# Design review: a minibinder for the Ruoffia single-stranded DNA-binding protein

The starting design is an 84-residue helical minibinder lying across strands and loops of the Ruoffia single-stranded DNA-binding protein.

Target sequence: MNKAMYVGRIVRDVKRNKVGQNGRVVNNVIAINHYQKDANGERRADFIPFVAWNHLADLLHNYTAKGQQIAITGKMQSRKYTDSDNNDRYVIECLVEELTLLQSRDSDDSKQKQTDNNQVEQTQSADIQIDEESIRAVMN

Starting design: NPYYSPEQREAWDAFMDVADQVPDDALLELINAFNAYRDSKRELFREYRRIAAGGENGPEIRELFKAMAIMFGYDEEEVEAELQ

On the binder's first helix, Trp12, Phe15 and Met16 cover the target surface around Arg9 and Val11, while Asp20 forms salt bridges with target Arg12 and Lys66. The second helix sets Leu28 and Ile31 against target Pro49, and the fourth brings Met68, Met71 and Phe72 onto target Phe47.

All structures and binding effects here are computed estimates that await experimental confirmation. Each variant is built on and compared with the current lead, initially the starting design.

## 1. N1Y/D20N/V22Y

After N1Y/D20N/V22Y, predicted affinity for the target is much lower. The variant has no reliable pose, so its contacts are unknown. Neutral Asn20 cannot reproduce the salt bridges to target Arg12 and Lys66, a plausible cost, though bulky Tyr22 could also disturb the loop whose backbone bonds to Arg12.

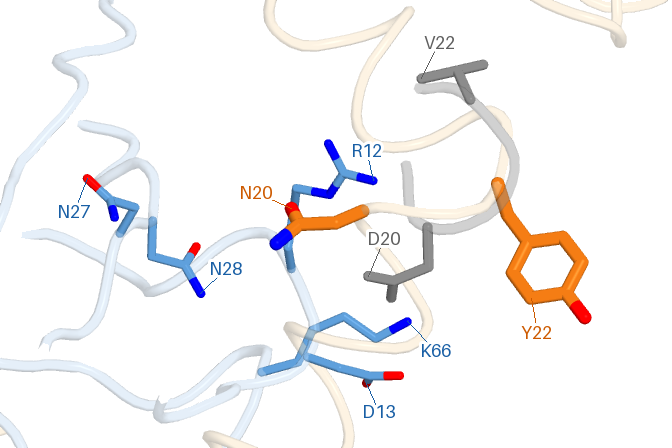
D20N/V22Y laid onto the earlier pose near target Arg12, Asp13 and Lys66, with old side chains gray, new ones orange and target residues blue. In every panel, a dashed line is a polar contact in that particular model; the text counts only contacts that most of the models share.

## 2. Y3N/L28F

Modelled binding under Y3N/L28F is severely impaired. Asn3, in the binder's opening loop, still touches target Tyr35, and Phe28 extends from target Pro49 to Arg79 and Tyr81. Meanwhile, binder Gln8 loses its hydrogen bond to the backbone of target Arg43. The larger ring may alter how the second helix sits, but the contacts do not clearly explain so large a loss.

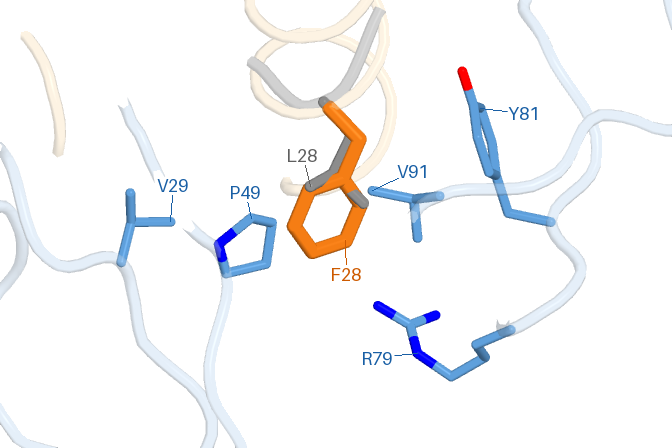
L28F beside target Pro49, Arg79 and Tyr81.

## 3. S5T/D24E/D25S

If S5T/D24E/D25S goes ahead, the current lead is expected to be outperformed as a binder. At the start of the second helix, the longer Glu24 switches its salt bridge from target Arg12 to Arg79. Ser25 stays against target Tyr81 while removing a negative charge, and Thr5 makes no stable contact. The new pairing may contribute, although no substitution is tested alone. This variant becomes the current lead.

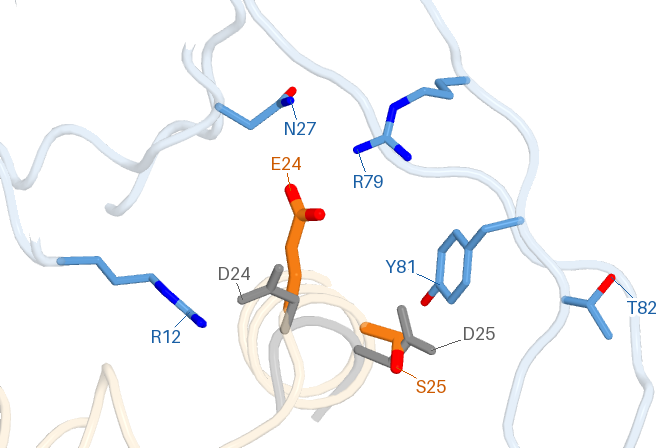
D24E/D25S with target Arg12, Arg79 and Tyr81.

## 4. I31E/F72R

After I31E/F72R, computed affinity falls sharply, and no dependable pose emerges. In the current lead, Ile31 rests on target Val29, Phe47 and Pro49, and Phe72 on target Ala45 and Phe47. Charged side chains are costly to strip of water and probably suit this nonpolar patch poorly.

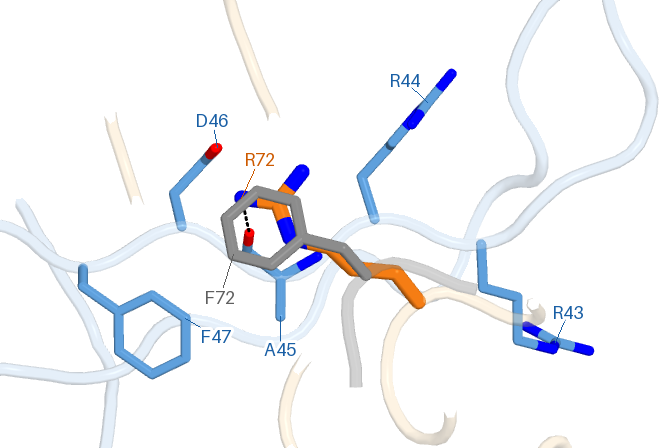
F72R near target Arg44, Ala45 and Phe47.

## 5. E29D/F72S

Predicted binding under E29D/F72S is improved. The shorter Asp29 adds hydrogen bonds to target Tyr81 and Ser84, despite remaining near the like-charged Asp83. Ser72 gives up the ring's packing on target Ala45 and Phe47, while binder Arg38 gains a bond to the Ala45 backbone. The new polar contacts may outweigh the lost packing. Both substitutions pass into the current lead.

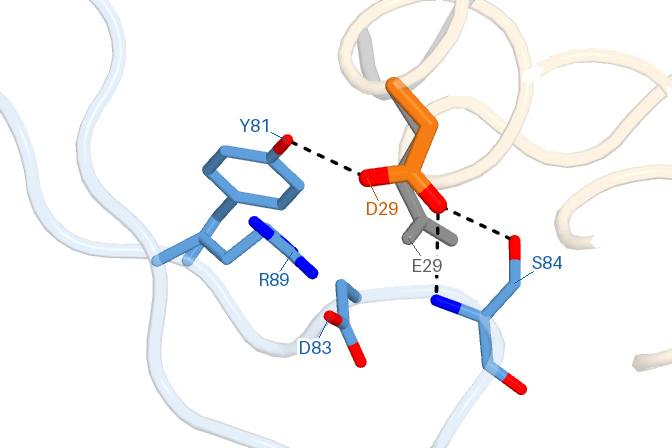
E29D among target Tyr81, Asp83 and Ser84.

## 6. F15V/E24R/M71I

If F15V/E24R/M71I goes ahead, the current lead is predicted to remain by far the better binder. The pose shifts: Val15 no longer covers target Val11 and Phe47, and Arg24 loses the salt bridge to target Arg79. Ile71 leaves target Ala45 and Phe47 for Ile130, outside the original site. Lost packing and charge reversal are both plausible causes.

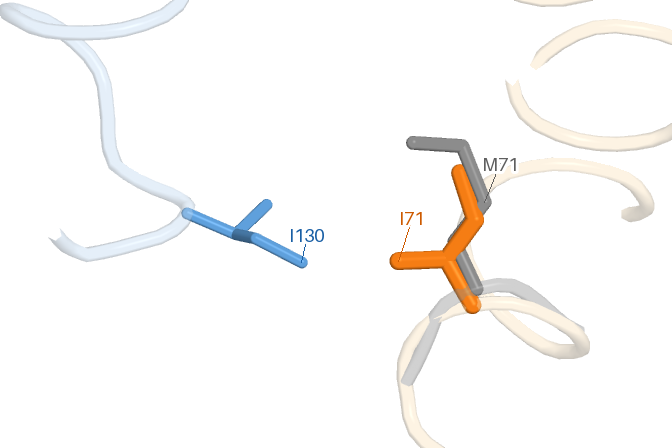
M71I near target Ile130, with the old binder laid onto the new pose.

## 7. N1Q/S72Q

After N1Q/S72Q, predicted affinity is about the same. The binder's first residue still has no stable partner, and Gln72, like serine, only grazes the target from Arg43 to Phe47. Binder Arg38 loses its bond to the target Ala45 backbone, suggesting that this bond is dispensable. The current lead stays.

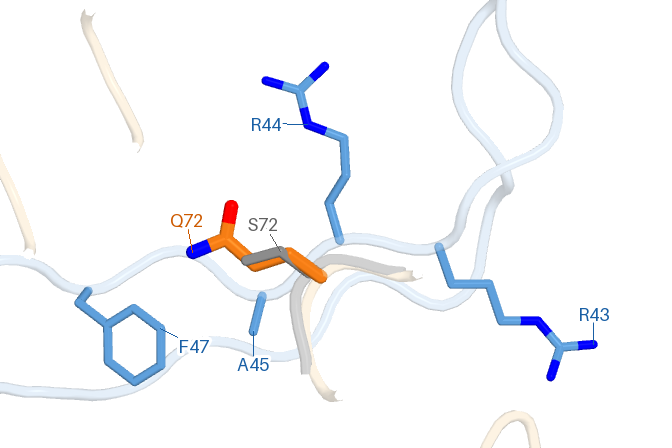
S72Q alongside target Arg43, Ala45 and Phe47.

## 8. W12Y/S72H

Computed binding under W12Y/S72H is essentially preserved. Where Trp12 covers target Arg9, Val11 and Ala31, the smaller Tyr12 only brushes Arg9. His72 packs against target Phe47 and bonds to the Ala45 backbone. A gain may offset a loss, or both may matter little. Neither substitution is kept.

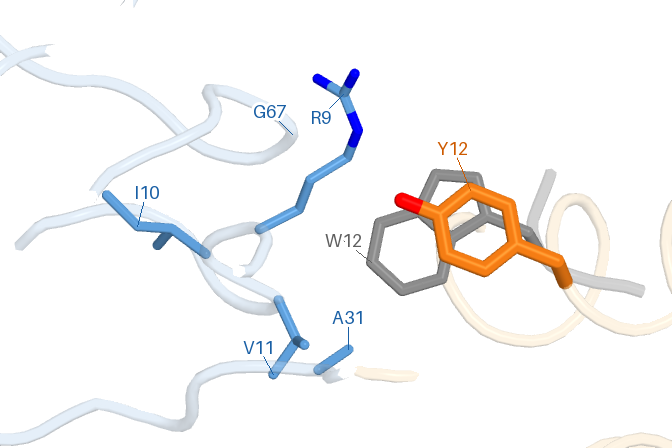
W12Y facing target Arg9, Val11 and Ala31.

## 9. A19M/V22E

If A19M/V22E goes ahead, the current lead is expected to bind much more strongly than the variant. The binder shifts, taking Met19 from the edge of target Val11 and Arg12 toward Asn27 and Arg79. Glu22 loses the backbone bond to target Arg12. Methionine may be too large for the end of the first helix, though the glutamate could share responsibility.

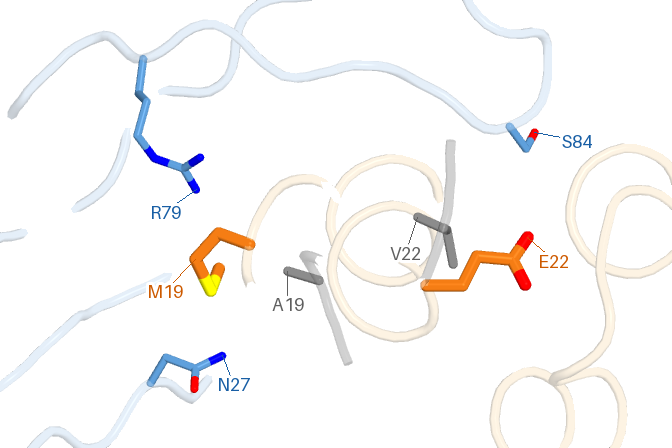
A19M/V22E near target Asn27, Arg79 and Ser84, with the old binder laid onto the new pose.

## 10. Y3F/S72F

After Y3F/S72F, modelled affinity is roughly unchanged. Phe3 loses the tyrosine's contacts with target Tyr35 and Arg43, while the restored Phe72 packs against target Ala45 and Phe47 again. Unless the effects cancel, neither position contributes much. The current lead is retained.

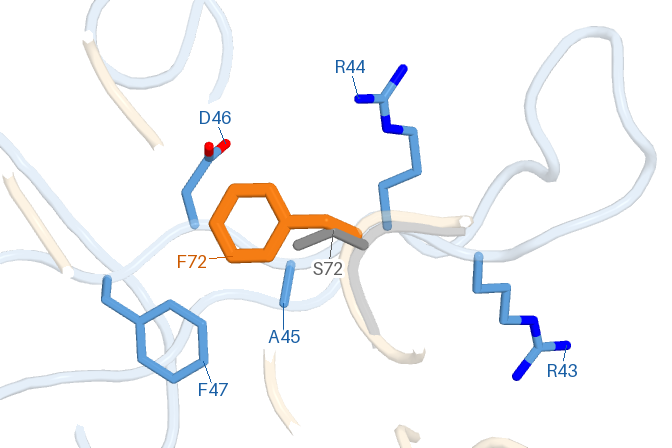
S72F against target Ala45 and Phe47.

## 11. Y3K/Q8L/D39L

Predicted binding under Y3K/Q8L/D39L is largely preserved. Lys3 only skims target Tyr35 and Arg43, and Leu8 cannot make the glutamine's hydrogen bond to the Arg43 backbone. Leu39 removes a like-charge approach to target Asp38, and binder Tyr4 picks up target Tyr35. This edge of the interface seems adaptable, but the variant is not adopted.

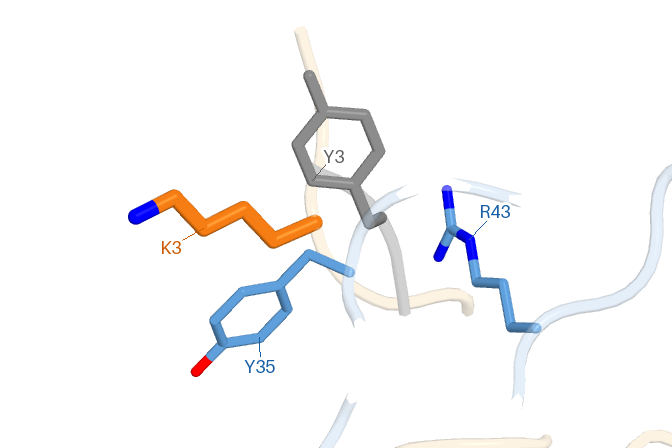
Y3K next to target Tyr35 and Arg43.

## 12. Q8S/I31V/R50H

If Q8S/I31V/R50H goes ahead, the current lead is predicted to be about matched, and it keeps its place. Ser8 loses the bond to target Arg43. Val31 still covers target Phe47 and Pro49, while binder Leu27 takes over target Val29, so a smaller hydrophobic residue appears sufficient. On the third helix, His50 gives up salt bridges to target Asp83 and Asp85 with no evident net cost.

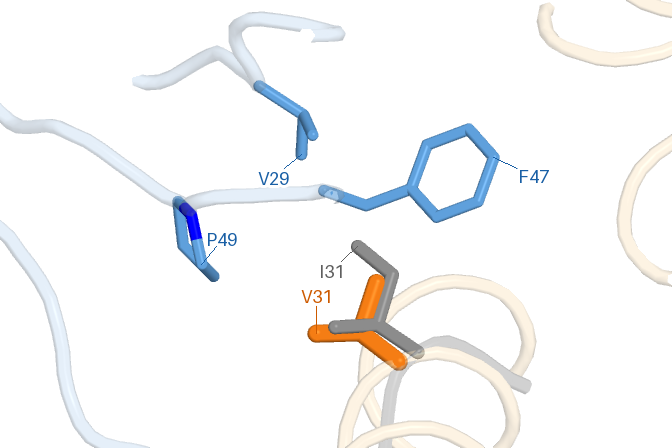
I31V over target Val29, Phe47 and Pro49.

## 13. D20E/D29V/G54S

After D20E/D29V/G54S, predicted affinity is far lower. Glu20 keeps its charge but loses the salt bridge to target Lys66 and the packing on Arg12. Val29 on the binder cannot make the aspartate's side-chain hydrogen bonds to target Tyr81 and Ser84. Ser54 remains marginal near target Asp85, and binder Arg50 loses its salt bridges. Weakened polar contacts on both helices probably contribute.

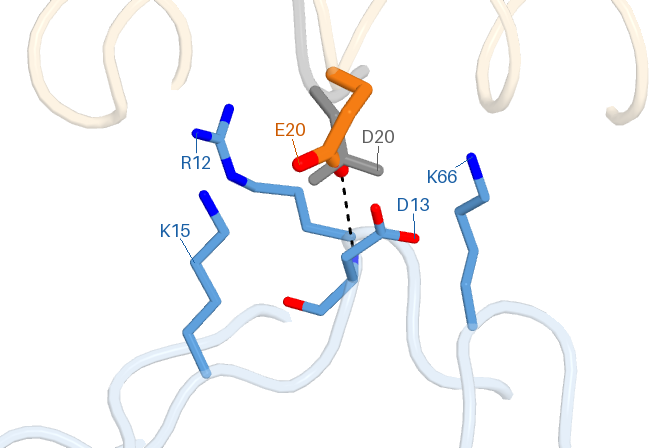
D20E near target Arg12, Asp13 and Lys66.

## 14. D20E/E24D/L28K

Modelled binding under D20E/E24D/L28K is heavily impaired. Glu20 again misses target Lys66 while staying near the like-charged Asp13, suggesting that side-chain length matters here. Asp24 returns from target Arg79 to Arg12. Lys28 keeps target Tyr81 and Val91 but loses Pro49, and brings a charge to a largely nonpolar surface. Any of these could be costly.

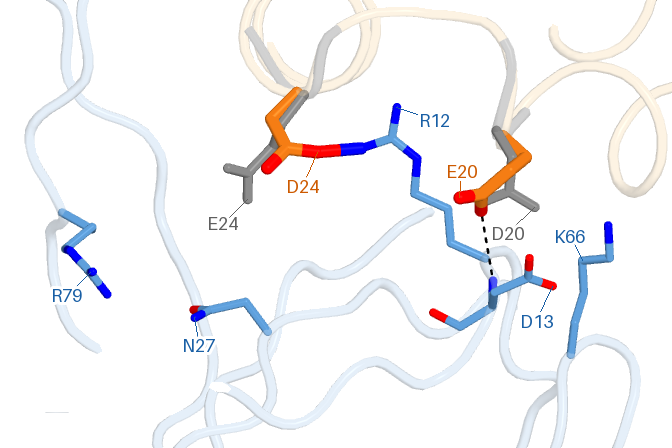
D20E/E24D with target Arg12, Asp13, Lys66 and Arg79.

## 15. N1S/Y4W/S25N

If N1S/Y4W/S25N goes ahead, the current lead is expected to be surpassed. Asn25 keeps the contact with target Tyr81, adds packing on Asp83 and hydrogen-bonds to the backbone of Thr82 and Asp83. Trp4 engages target Asn33 as tyrosine does, and Ser1 stays free. The neutral amide's new bonds are the likeliest explanation, though untested alone. This variant becomes the current lead.

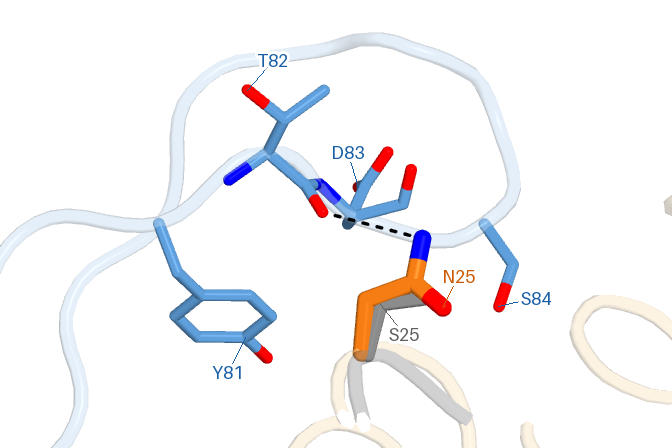
S25N beside target Tyr81, Thr82 and Asp83.

## 16. V22E/R38Y

After V22E/R38Y, computed affinity drops steeply. Glu22 keeps the backbone bond to target Arg12 this time. In the loop after the second helix, Tyr38 forfeits the arginine's salt bridge to target Asp46 and its bond to Ala45, and only grazes Arg44. The lost salt bridge is a likely cost, but V22E also appears in variant 9 and cannot be cleared.

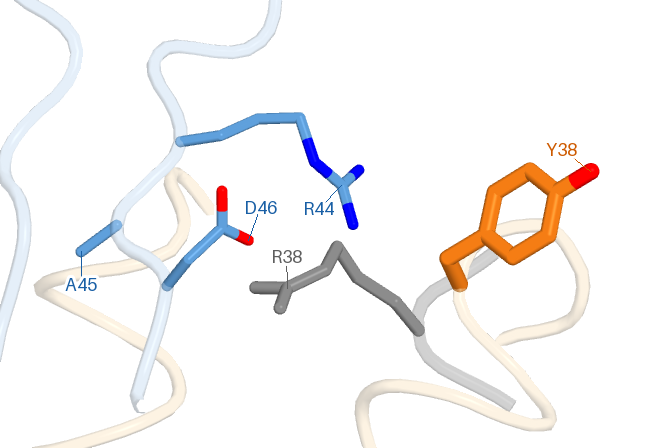
R38Y near target Arg44, Ala45 and Asp46.

## 17. Q8Y/L27A

Predicted binding under Q8Y/L27A is broadly preserved. Tyr8 trades the bond to the target Arg43 backbone for packing and a hydrogen bond with Asn33. Ala27 surrenders most of the leucine's contact with target Arg12. Both positions seem tolerant, although compensation is possible, and the current lead stands.

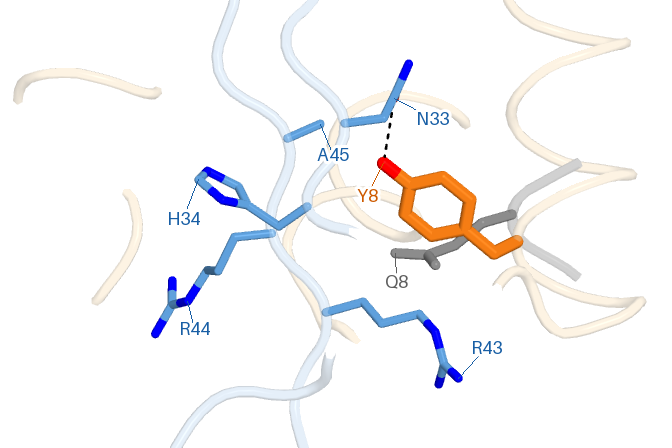
Q8Y with target Asn33 and Arg43.

## The resulting design

The best design is variant 15, which carries N1S/Y4W/S5T/D24E/D25N/E29D/F72S relative to the start. It is predicted to bind far better than the starting design, with a confidently modelled interface.

Final sequence: SPYWTPEQREAWDAFMDVADQVPENALLDLINAFNAYRDSKRELFREYRRIAAGGENGPEIRELFKAMAIMSGYDEEEVEAELQ

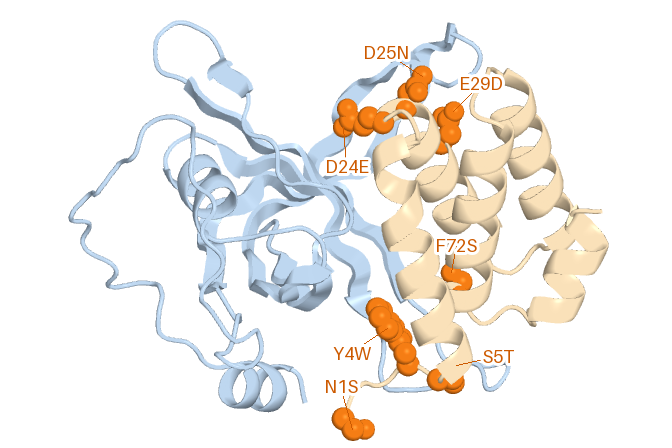
The final complex, with the target pale blue, the binder pale orange and side chains that differ from the start as orange spheres.

## What this target wants from a binder

The predictions favor nonpolar cover for target Val11, Phe47 and Pro49, supplied by binder Phe15, Leu28, Ile31, Met68 and Met71. Valine appears acceptable at position 31. Because substitutions are tested in groups, each preference remains an inference.

Around that center, the models favor precisely placed polar side chains: binder Asp20 for target Lys66, Glu24 for Arg79, and Arg38 for Asp46. Every improvement in predicted binding includes a substitution at position 24, 25 or 29, facing the target stretch from Arg79 to Ser84. There, short hydrogen-bonding residues such as binder Asn25 and Asp29 look well suited.

Binder positions 1, 8, 27 and 50 appear flexible, and position 72 accepts serine, glutamine, histidine or phenylalanine. The predictions argue against charges at 28, 31 or 72, a ring at 28, extra bulk at 19, and glutamate or tyrosine at 22. They also disfavor reversing the charge at 24, replacing Arg38 with tyrosine, and either lengthening or neutralizing Asp20.